Client: The target is a KdsC family phosphatase from Pseudomonadota: MTDVDGVLTNGYLYYTEQGESLKCFHARDGLGIRMLIEAGVHIAVISGRDSSVLRRRLADLGIYNYRLGVKDKKAACIEIMTELAIKKNNVLTVGDDTIDLPAFSCCGLSVAVADAPEYIKSVADITLRTCGGDGAFRELSDMILESKGKRDVYAHPDVFLSHIKSIQQ
The starting minibinder is: SRPMRRFRRKTLRFLKKGIDDPDFDDRNRRLMRRLYDVLKPIFDGGDENFEEARRIILAALPELSPVAQIAFLYLMDDYERAQ

Computed backbone of the complex, before any changes:
């Protein structure tokens, strides 16, 4: 499971009088997400915010399991785990700030981005080297694929093309 | 060294968290307890024991849960990058 603002983005919010109008996503995170999905990893998004921009990005990436505009990330996390019949020891959560602490408490592995506040990084199980919105999720996805023995899929063009039917970033 | 102290701290804390968590299955908790009991004396015994700790973790790795495998691979890589 992953947060959006401060994880897939650098945390900046771009507003007009119409509300949030832009989000800036890193293209390498998108490929990392697609590679995880192709490897059979379930991707879920839990966000305290909801916008048409976010929904469009999720659709482009093929992410259909999400909870947007959420105040209680722990409840959302538990609901998703129950829906997928997945136990805590198979679930990791990526976050950047205090509102992610409830989700950290219900997952087997908590992950902070490099630019999270120190008090968040100190309680997370691991801290990424990359800042949110700067490829942090790609760093994590590469490690997940390595642990599953899938690293060679994307390091060898012929193998990569045979395993991946469509990629959007 | 600071990279070693961070590695010790994060590793032992992650193991303790898993051991104490009733939502983890009993097999994983027993494995993590065993690993904690082996690693803690090694960490307490000196500064130059990373390679011994690494060998022990790698030997246990295939039987650990997916999240534990990710965690330990990352923690070992974090130490190695600091070298």

Consultant: Every structure and every effect on binding here is a computational prediction, not a measurement.

Client: True or false: Y74R changes predicted binding very little.

Consultant: False; predicted binding improves. On binder helix 4, tyrosine hydrogen-bonds to the target's E139, whereas arginine forms a salt bridge with it. Arginine also keeps the packing against I126 and M143 and the hydrogen bond to T127's backbone. The charge pairing probably outweighs having the target's positive R129 nearby. This becomes the template, the best design so far.

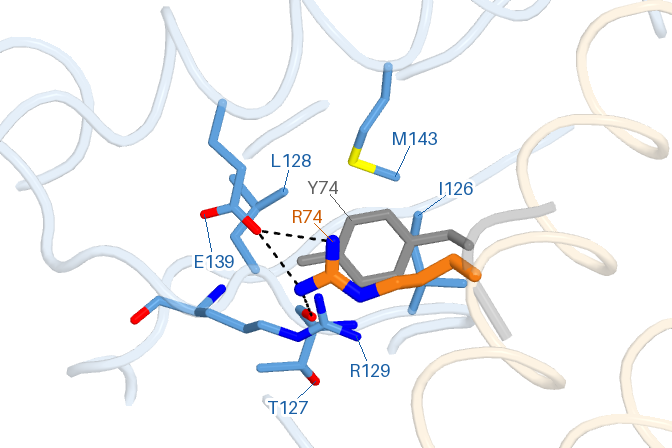
Y74R beside target I126, R129, E139 and M143, with the old side chain gray, the new one orange and target residues blue. Dashes in these pictures mark polar contacts in a single prediction; the text goes by what most predictions agree on, which may be fewer bonds.

Client: How would D21R+R74Q+D77E change the interaction?

Consultant: It would weaken it greatly in the prediction. In the binder's loop, position 21 trades a salt bridge with target K88 for a like-charge encounter. On helix 4, Q74 loses the bridge to target E139, and E77 the bridge to R129. Despite new bridges elsewhere, these losses probably add up, though no single mutation can be blamed.

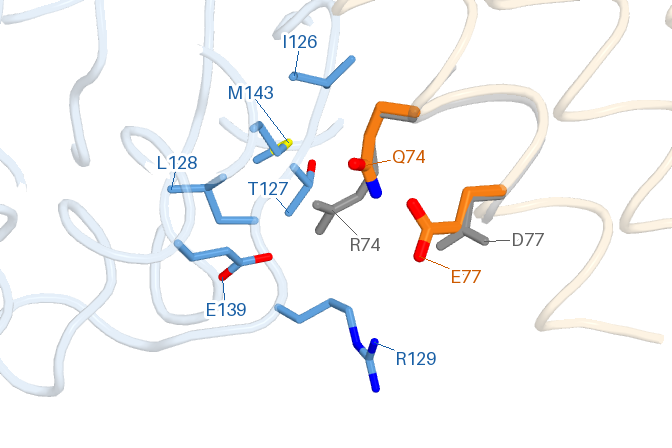
R74Q+D77E with target I126, R129, E139 and M143.

Client: Is L75K a favourable change?

Consultant: No, it is predicted to be unfavourable. The helix 4 leucine rests against target I126, while lysine gives that up for a hydrogen bond to D125's backbone. The hydrophobic contact seems to be worth more.

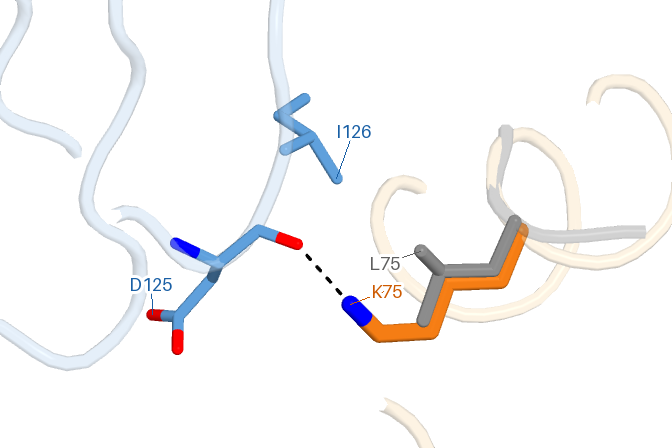
L75K next to target D125 and I126.

Client: Does R74L improve affinity?

Consultant: No, predicted affinity drops sharply. Leucine still lies against the target's I126 and M143, but it can neither pair with E139 nor hydrogen-bond to T127's backbone. Hydrophobic packing alone appears insufficient here.

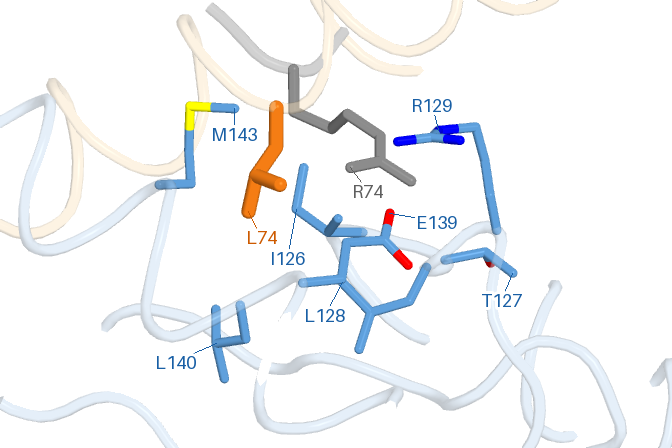
R74L among target I126, T127, E139 and M143.

Client: True or false: F24Y+S65D+V67N makes little difference to the template's binding.

Consultant: False; modelled binding improves. Just before helix 4, D65 hydrogen-bonds to target N89, which serine only grazed. Within the helix, N67 keeps valine's contact with target L109 and adds hydrogen bonds to the backbone of N89 and V91. In the earlier loop, Y24 stays against target K88 and N89 but leaves G108. Satisfying exposed polar groups may explain the gain, but the credit belongs to the set. All three mutations join the template.

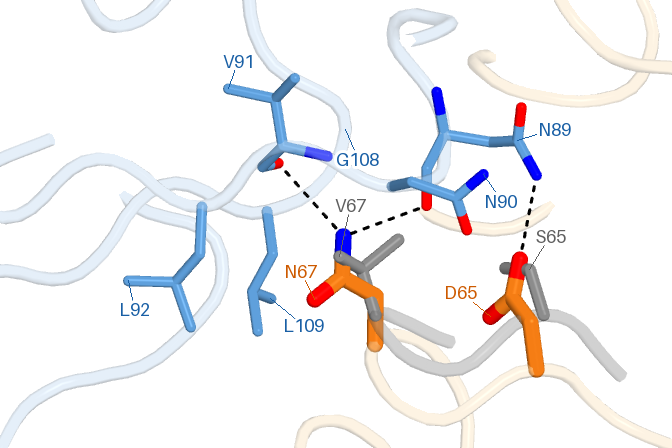
V67N+S65D beside target N89, N90, V91 and L109.

Client: What would R13S+D65H+R74V do to the interaction?

Consultant: It would weaken it severely, by the prediction. On helix 1, S13 loses arginine's hydrogen bond to the target's S122 backbone. H65 still finds hydrogen bonds, to target N90 and the N89 backbone, but V74 retains only the packing on I126 and M143. Losing R74 is a likely contributor, given the leucine result, although this step cannot separate the causes.

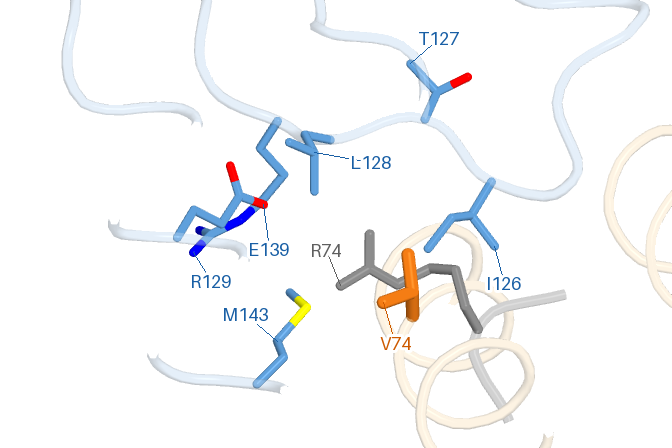
R74V with target I126, T127, E139 and M143.

Client: Is R74Y favourable in the current template?

Consultant: No, it comes out unfavourable in the model. Tyrosine packs broadly, reaching target L128 too, but offers E139 only a neutral hydrogen bond and lacks arginine's bond to T127's backbone. The penalty is milder than with leucine, which suggests that a polar link to E139 partly substitutes for the salt bridge.

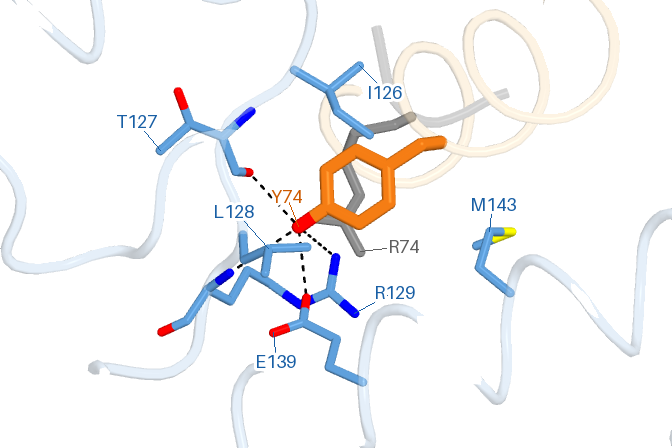
R74Y near target I126, L128, R129 and E139.

Client: Does A71E raise affinity?

Consultant: No, predicted affinity falls steeply, and the model cannot place the binder with confidence. The helix 4 alanine only brushes the target's L109 and I126. Glutamate would plausibly bury a charge against those hydrophobic residues, close to the acidic D125, but there are no reliable new contacts to confirm that.

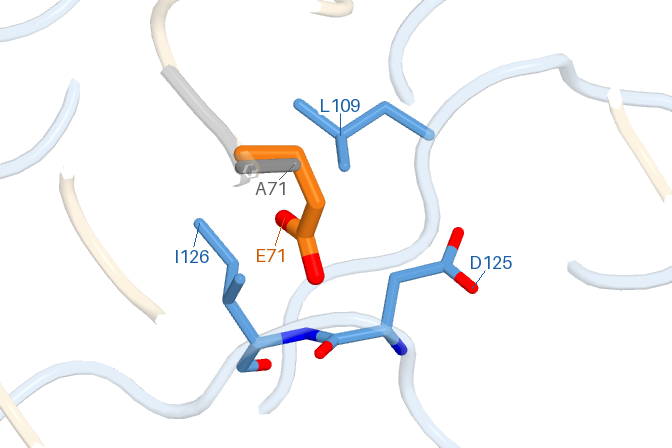
A71E laid onto the earlier design's pose, with target L109, D125 and I126.

Client: True or false: R74E leaves binding much as it is.

Consultant: False; predicted binding deteriorates badly, again without a trustworthy bound arrangement. Reversing the charge would replace attraction to target E139 with repulsion, which is the likeliest explanation. The neighbouring R129 on the target apparently offers no rescue.

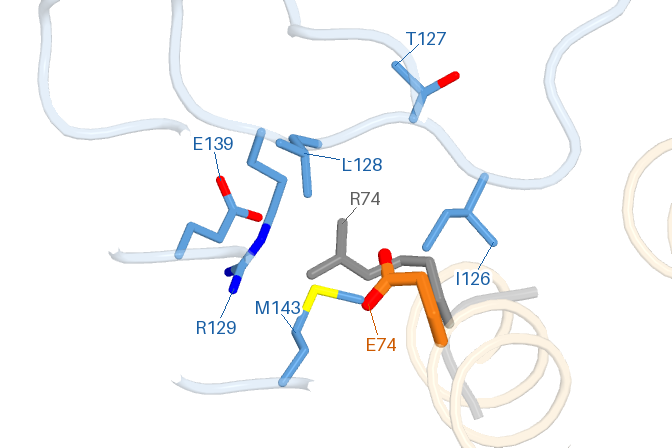
R74E with target T127, R129, E139 and M143.

Client: How would D65N+N67Q+I70M affect the interaction?

Consultant: It is expected to weaken it. N65 loses the hydrogen bond to target N89, and the longer Q67 bonds to V91's backbone but no longer to N89's. On helix 4, M70 covers the same target residues as isoleucine: L109, M143, I144 and S147. The looser hold on N89 may be responsible, though the mutations are not isolated.

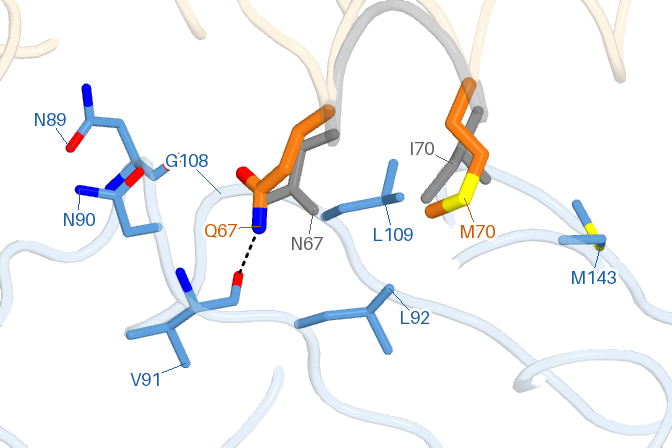
N67Q+I70M with target N89, V91, L109 and M143.

Client: Is A71M a favourable change?

Consultant: It is predicted to be neutral. Methionine settles against the target's L109, D125 and I126, making more contact than alanine, while the binder's R9 and K10 lose hydrogen bonds to the target backbone. These effects may cancel. There seems to be room here, so glutamate's problem is probably charge more than size. The template keeps alanine.

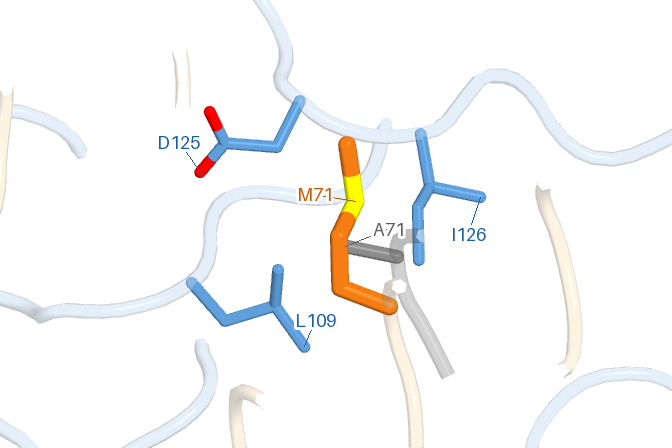
A71M against target L109, D125 and I126.

Client: Does Y24S+N67Y+R81L improve affinity?

Consultant: No, computed affinity is steady. S24 loses its contact with target K88 and N89. Y67 exchanges backbone hydrogen bonds for wider packing that includes target V91, L92 and I144. Near the end of helix 4, L81 removes a like charge beside target R129 but hardly reaches it. Gains could be masking losses, and the template stays unchanged.

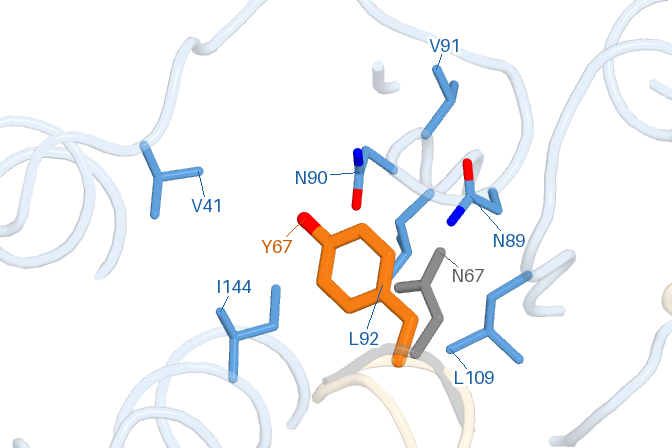
N67Y among target V91, L92, L109 and I144.

Client: True or false: D23L has little effect on binding.

Consultant: False; binding is predicted to improve. The loop aspartate only skims the target's K87 to N89. Leucine lies against K88, and the two backbones form a hydrogen bond. The binder's D25 and N28 also engage target N89. Leucine probably uses the hydrocarbon part of the lysine side chain to seat the whole loop. It joins the template.

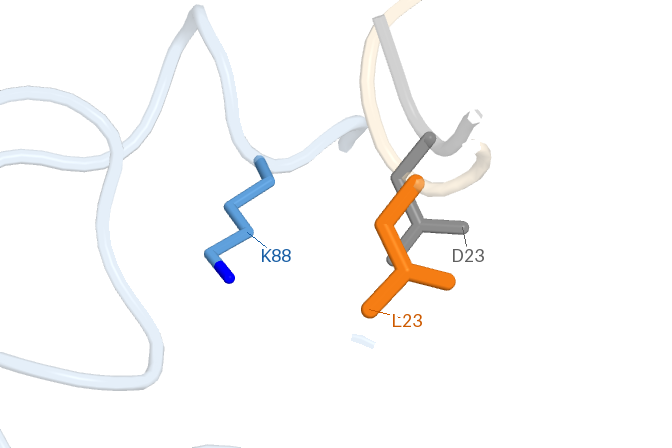
D23L beside target K88.

Client: What would P66A do to the interaction?

Consultant: It likely wouldn't change it, according to the prediction. At the start of helix 4, proline touches target K148, while alanine just grazes S147. That contact appears to contribute little, and the template keeps proline.

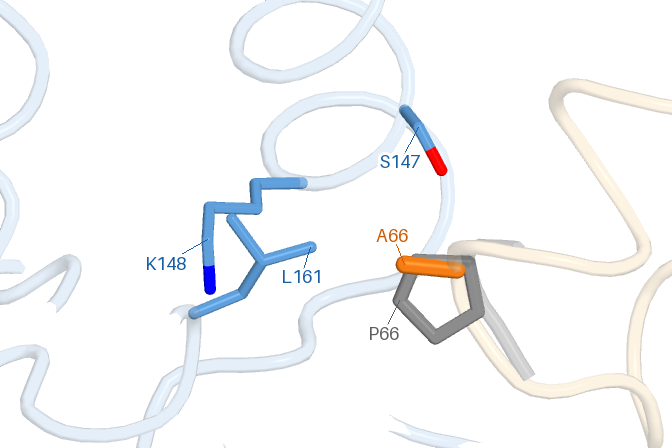
P66A near target S147 and K148.

Client: Is Y24R favourable?

Consultant: No, it is predicted to be strongly unfavourable. Arginine still touches target N89 but loses tyrosine's packing on K88. The binder's D21 and L23 lose their hold on K88 as well. A positive charge beside that lysine probably displaces the loop. Serine here, in an earlier template and with other mutations, brings no net loss, so the added charge may matter more than the missing ring.

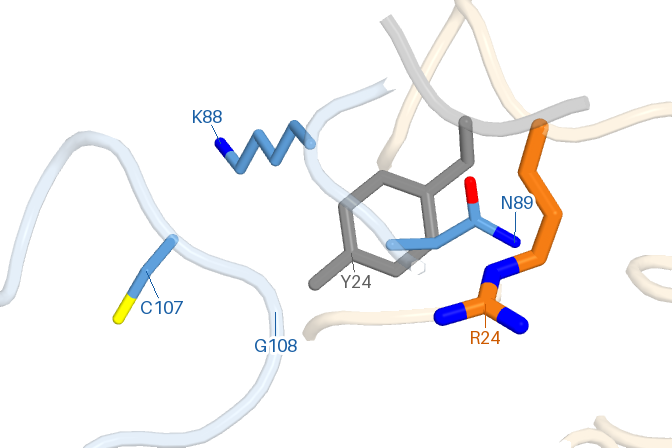
Y24R with target K88, N89, C107 and G108.

Client: Which design is best overall?

Consultant: The one carrying D23L+F24Y+S65D+V67N+Y74R, which has a confidently modelled interface and is predicted to bind far better than the start: SRPMRRFRRKTLRFLKKGIDDPLYDDRNRRLMRRLYDVLKPIFDGGDENFEEARRIILAALPELDPNAQIAFLRLMDDYERAQ

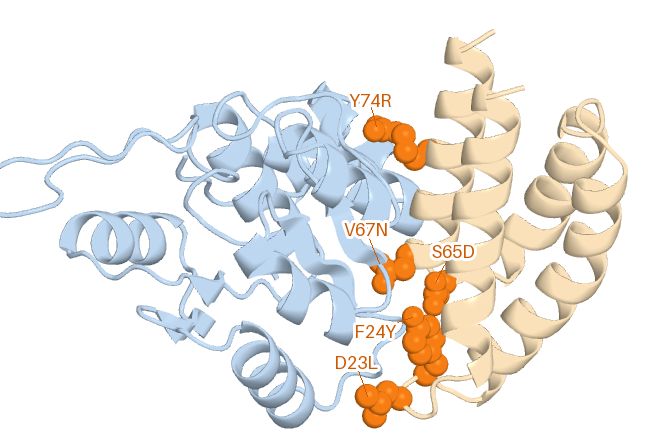
The whole final complex, with the target pale blue, the binder pale orange and side chains that differ from the start as orange spheres.

Client: What does this target want from a binder?

Consultant: The predictions favour arginine at binder position 74, long enough to pack on target I126 and M143 and positive to pair with E139. Around it, binder I70 and L75 supply hydrophobic packing, D77 and D78 pair with target R129, and position 71 takes an uncharged alanine or methionine.

At the target's K88 and N89 loop, they favour leucine at binder position 23, with D21 providing a salt bridge and Y24, D65 and N67 working as a set of packing and hydrogen-bonding residues. On helix 1, the binder's K10, R13 and K17 bond to the target backbone, K17 also pairs with target D125, and F14 packs on L109. Binder position 66 looks tolerant.

They argue against replacing R74, especially with an acidic or purely hydrophobic residue, and against glutamate at 71, lysine at 75 or arginine at 24.